The target is the disintegrin domain of a zinc metalloproteinase/disintegrin from Protobothrops flavoviridis. The site consists mostly of loops, with a little helix, and mixes charged and hydrophobic side chains.

Target sequence: TPVSGNEFLEAGEECDCGSPSNPCCDAATCKLRPGAQCADGLCCDQCRFKKKRTICRIARGDFPDDRCTGLSNDCPRWNDL

Starting minibinder, 91 residues: SEAKEILAVLENMPPEDKEEAAIKKEIVKHLRKNPSLESFAKNLKQLAKNPKKKAVAQDVMMLLARELKKQGKPKAHAVVKKIIKKAFVHQ

Structure prediction before any mutation:
Amino acid sequence: TPVSGNEFLEAGEECDCGSPSNPCCDAATCKLRPGAQCADGLCCDQCRFKKKRTICRIARGDFPDDRCTGLSNDCPRWNDL
Amino acid sequence: SEAKEILAVLENMPPEDKEEAAIKKEIVKHLRKNPSLESFAKNLKQLAKNPKKKAVAQDVMMLLARELKKQGKPKAHAVVKKIIKKAFVHQ
């Protein structure tokens, strides 16, 4: 069964080696390029984390807007609470 | 009893930043004075009238909900989720 991307991501690996078009990712090493904090995700913009509390997913049903933490490319979900 | 349980967890949670510390102190002060869930929701609605305080209060409440789930407190967790919906959704 195929895994996400081409390989397991390890600590320190932040991006998918199979996509050479991503300017934040060094495809040869599967690592972020120097100066990049992230390569993808709803809370990543131009290789940097979006600011804390930036709305990254608009309110749905009975849940408020989801907001970036400022420390991760992940957009945490209220509905996973 | 859920209000007291929520208060205890809030008091022991470290804030992530200065803005969260200030908002958490305000919430704790209000809840200590009037430990009712209705009063808790009203306090959060009042905070939510200011967009900056709303965003910070939402962060505090998300962290609280996560901590209650982590501690295995399903009644308090469910109560907090209801309060979040009342305070921040569909003003």

Initially, acidic binder residues face target K52 and R53, while binder helices 4 and 5 meet target D62 to P64, R67, W78, D80 and L81. All structures and binding effects here are predictions, not measurements. Each round alters the parent sequence, the best design so far.

Problem: What does Q58E, in helix 4, do?

Solution: It is predicted to boost binding and is kept. A hydrogen bond to target R67 becomes a salt bridge, and contact shifts from target W78 to P64. Pairing opposite charges plausibly helps.

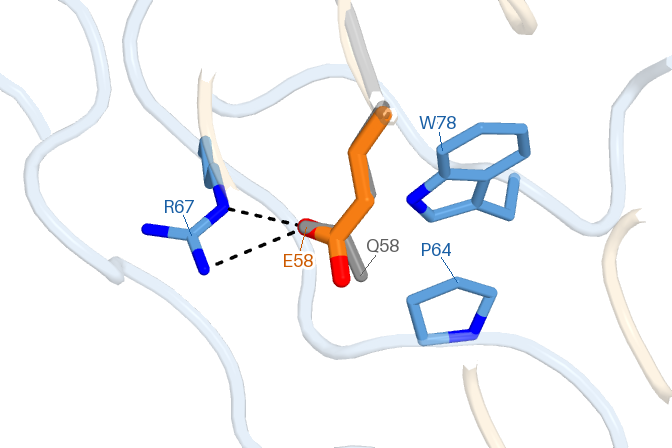
Q58E with target P64, R67 and W78, showing the old side chain in gray, the new in orange and target residues in blue. These views use one predicted model apiece and draw its polar contacts as dashes; the text counts only contacts that most of the models share.

Problem: How do K25A (helix 2), M62F (helix 4) and K81L (helix 5) fare?

Solution: Computed binding goes up sharply, and all three enter the parent sequence. Methionine reaches target W78 and L81; phenylalanine's broad ring adds P76 and R77. Binder position 81 loses its hydrogen bond to the target backbone, and position 25 lies outside the interface. The ring is a likely contributor, though this round cannot isolate it.

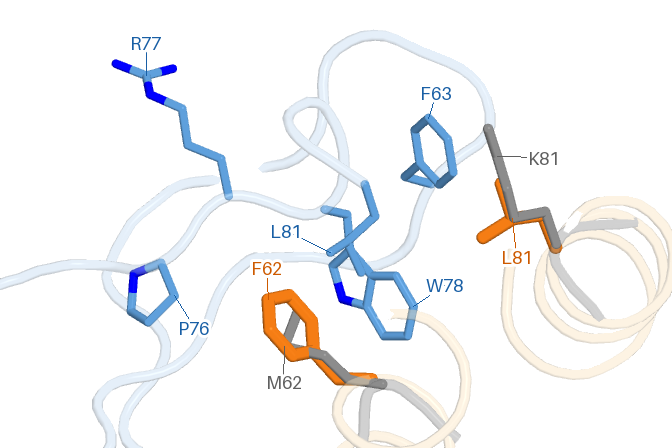
M62F and K81L with target F63, P76, R77, W78 and L81.

Problem: What follows from E20D and A22E in helix 2, with V79A in helix 5?

Solution: Predicted binding is essentially unchanged, so the parent sequence stays. The shorter acid at position 20 still pairs with target K52 and R53, and neither other position engages the target.

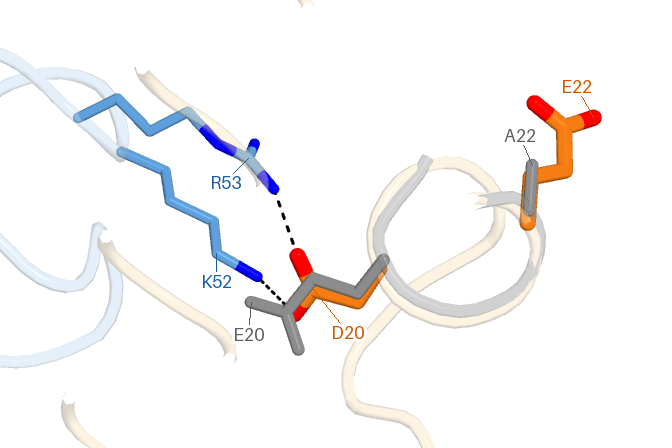
E20D and A22E with target K52 and R53.

Problem: What about E19D and E20Q in helix 2, plus K85R in helix 5?

Solution: The combination underperforms in silico and is dropped. Binder D19 preserves a salt bridge to target R53, but neutral Q20 only grazes target K52 and R53. That lost charge may outweigh the new hydrogen bonds from binder R85 and H90 to target D62.

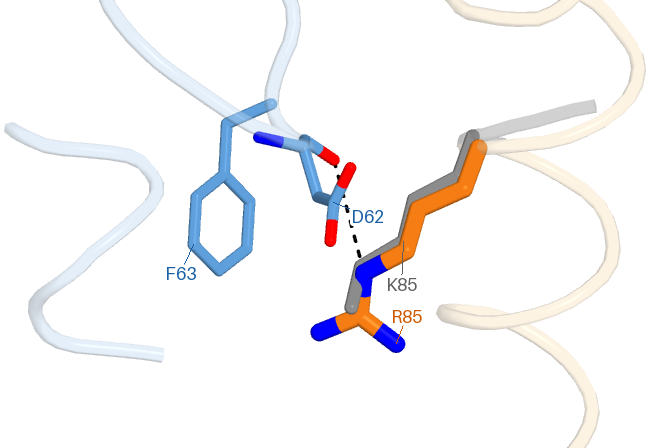
K85R with target D62 and F63.

Problem: What happens with A8K in helix 1, and F62M and L63Q in helix 4?

Solution: Predicted binding is greatly reduced, and none is kept. Methionine gives up target P76 and R77, while binder K69 loses target D80 and L81. Positions 8 and 63 make no lasting target contact, although polar replacements there could disturb the binder's fold.

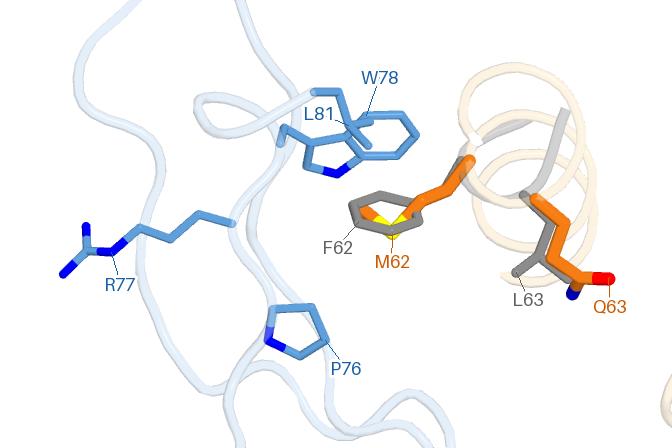
F62M and L63Q with target P76, R77, W78 and L81.

Problem: How does E20D fare alongside K54R (helix 4), H77L and V84 in place of I84 (I84V), both in helix 5?

Solution: The set slightly outperforms the parent sequence in silico and replaces it. D20 retains the salt bridges to target K52 and R53, and the smaller V84 still rests against target P64 and W78. Position 77 still skims target L81, and position 54 stays clear. These contacts do not explain the gain.

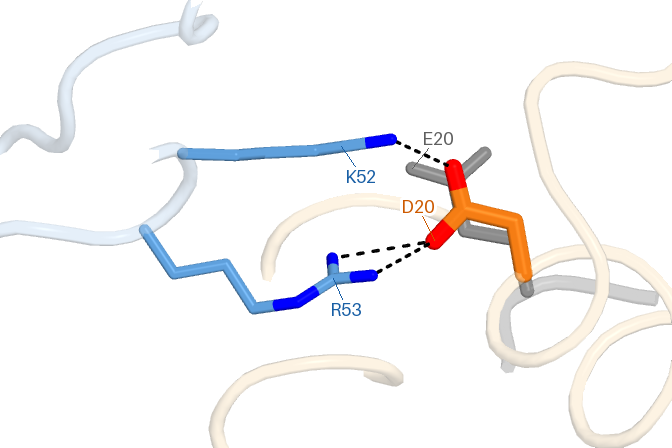
E20D with target K52 and R53.

Problem: What is the effect of M61S in helix 4 with K86F in helix 5?

Solution: Predicted binding is slightly improved, and both are retained. Position 61 only brushes target W78 before and after, and position 86 is off the interface. Any benefit may be indirect: binder K85 gains a salt bridge to target D62, though it and binder L81 leave target F63.

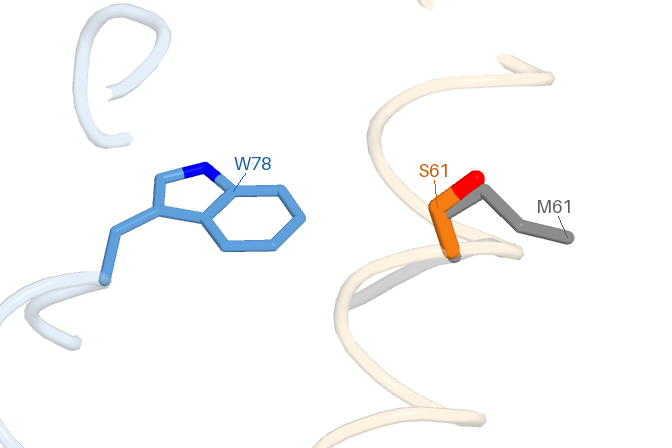
M61S with target W78.

Problem: What does the binder substitution L81V, in helix 5, do?

Solution: Computed binding goes down slightly, so leucine stays. Leucine lies against target W78, whereas valine merely grazes target F63 and seems too short to fill the same space. The salt bridge from binder K85 to target D62 also disappears.

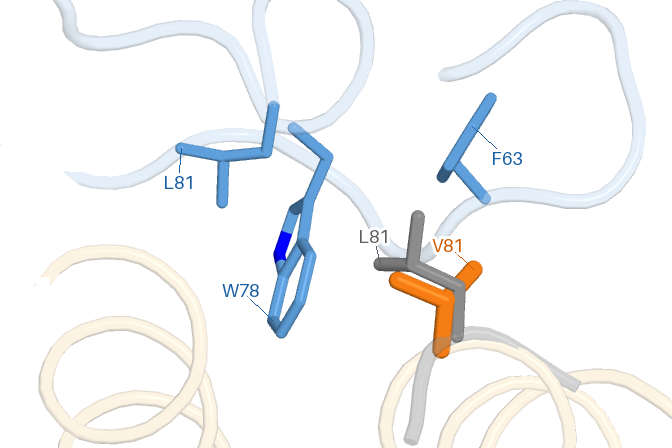
Binder L81V with target F63, W78 and L81.

Problem: How does V89K, in helix 5, compare?

Solution: It is predicted to be tolerated, without displacing the parent sequence. Valine touches target F63 and P64, while lysine finds no stable partner. Binder L81 and K85 pick up contact with target F63, which may compensate.

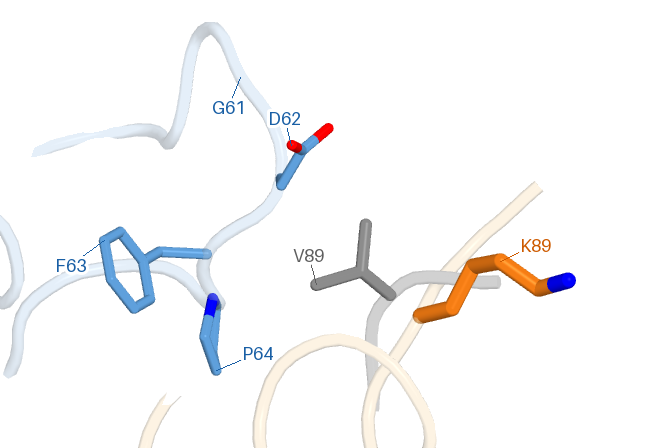
V89K with target G61, D62, F63 and P64.

Problem: What comes of pairing D20E with F62M?

Solution: The pair is predicted to diminish binding and is discarded. Position 20 keeps its salt bridges, but methionine again fails to reach target P76 and R77. Since the two acids behave similarly in earlier rounds, losing the ring is the likelier cause.

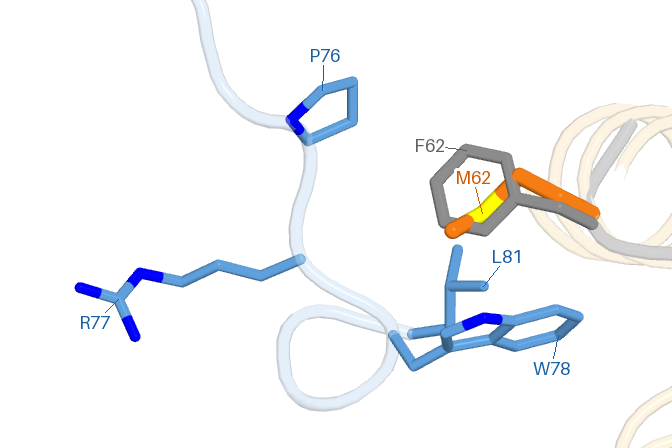
F62M with target P76, R77, W78 and L81.

Problem: What do A55Q in helix 4 and V84Y in helix 5 do together?

Solution: They are predicted to be highly damaging and are not adopted. Q55 leans on target R67, while Y84 keeps target W78 but loses P64, as binder F88 also does. Tyrosine may be too bulky here, though the substitutions are not tested separately.

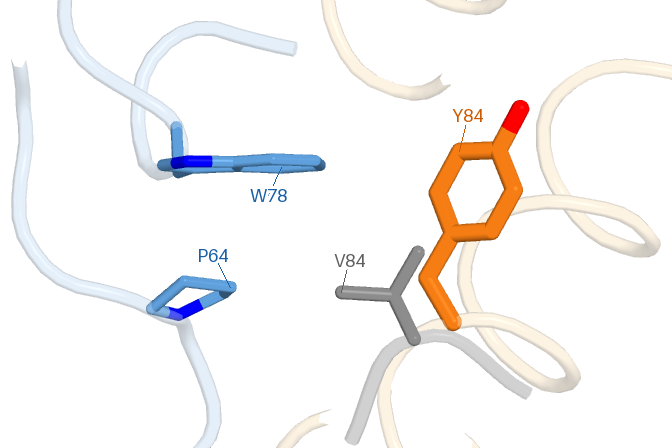
V84Y with target P64 and W78.

Problem: How do E58Q and R66L, in helix 4, fare with V84L?

Solution: Computed binding goes down steeply, and the parent sequence stands. Q58 trades the salt bridge for hydrogen bonds to target R67 and the D65 backbone. L66 still meets target L81, but L84 misses target P64. Binder D20 also loses its salt bridges, and binder F62 loses target R77. No single substitution can be blamed.

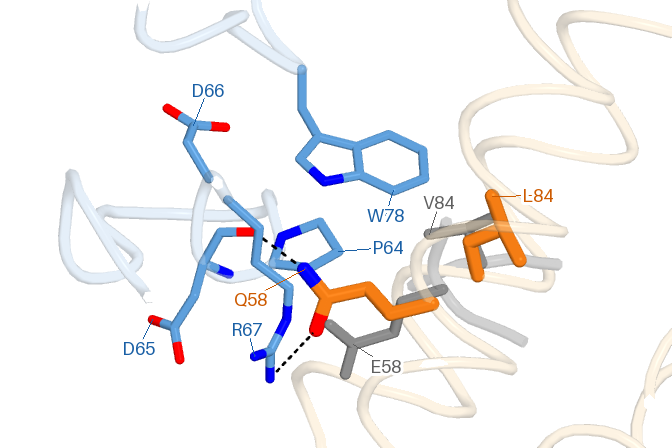
E58Q and V84L with target P64, D65, D66, R67 and W78.

Problem: What if E58Q comes with N43H (helix 3) and N50D (a loop)?

Solution: Predicted binding is about the same, and the set is left aside. Q58 makes the same trade and D20 again loses its salt bridges, while positions 43 and 50 do not engage the target. Those bridges thus seem dispensable in some settings, which points toward R66L or V84L in the previous round.

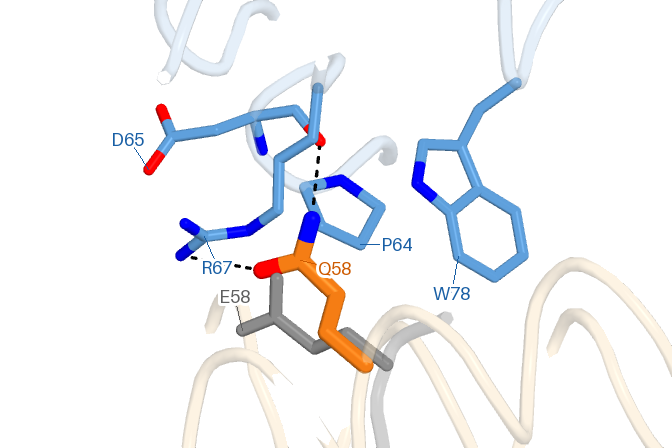
E58Q with target P64, D65, R67 and W78.

Problem: What results from combining D20Q, F62R, R66Q and K85Y?

Solution: This variant underperforms by a wide margin in silico and is rejected. Of the ring's target partners, R62 retains only W78. Q20 and Y85 forfeit their salt bridges, while Q66 still touches target L81. Reduced packing and lost charge pairing may both contribute.

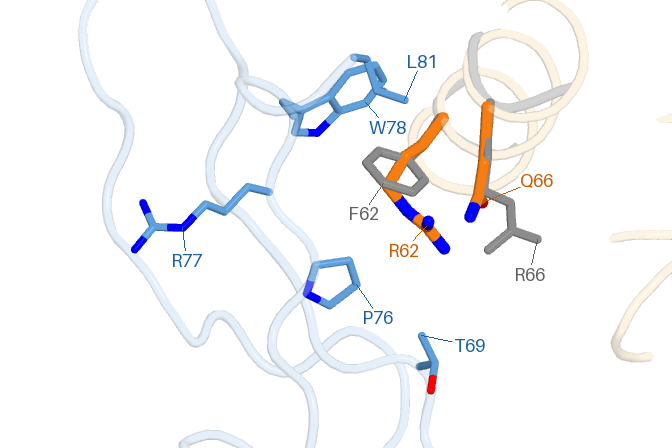
F62R and R66Q with target P76, R77, W78 and L81.

Problem: How do F62W and V89N compare with the parent sequence?

Solution: Computed binding holds roughly steady, and neither is adopted. Tryptophan covers target P76, W78 and L81, though not R77, suggesting that another aromatic ring can serve. N89 leaves target F63 and P64 for faint contact with G61 and D62.

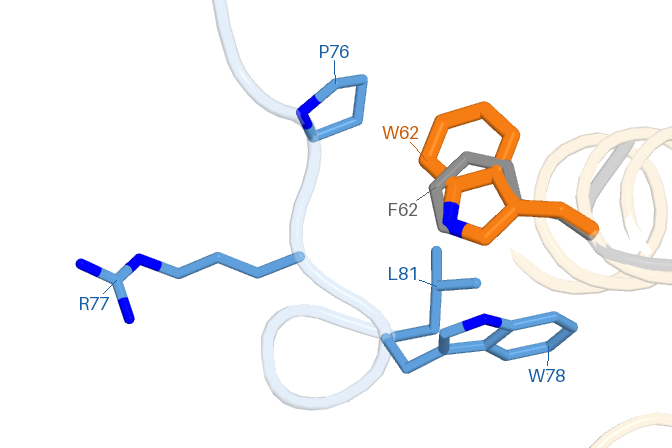
F62W with target P76, R77, W78 and L81.

The best design carries E20D, K25A, K54R, Q58E, M61S, M62F, H77L, K81L, I84V and K86F, and its predicted binding is far better than that of the starting design.

Final sequence: SEAKEILAVLENMPPEDKEDAAIKAEIVKHLRKNPSLESFAKNLKQLAKNPKKRAVAEDVSFLLARELKKQGKPKALAVVLKIVKFAFVHQ

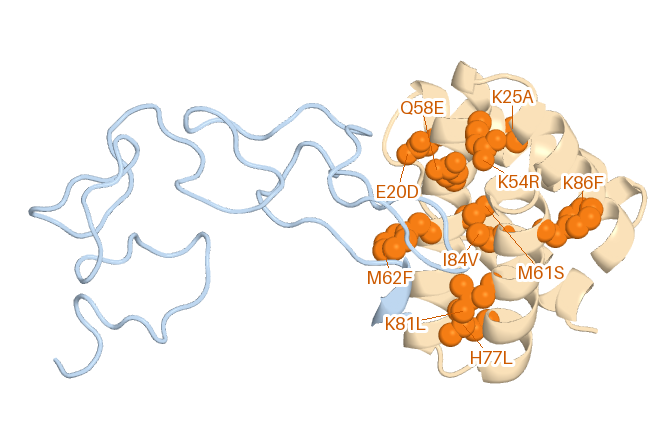
The final complex, with the target pale blue, the binder pale orange and side chains that differ from the start as orange spheres.

The predictions favor a binder that surrounds target W78 with hydrophobic side chains. At binder position 62 they favor phenylalanine or tryptophan, both of which also reach target P76 and L81. Position 84 suits valine or isoleucine, spanning target P64 and W78, and binder position 81 slightly prefers leucine to valine.

Around this patch, the favored design matches charges: binder E16, D17, E19, D20 and D59 face the target's K52 and R53 patch, E58 meets target R67, and K85 meets target D62. Either acid serves at position 20. Glutamate beats glutamine at 58 when changed alone, though that advantage is not evident in every combination. Position 89 accepts polar replacements.

The predictions argue against methionine or arginine at binder position 62, tyrosine or leucine at 84, and glutamine at 20, although each of these warnings rests on rounds with several substitutions.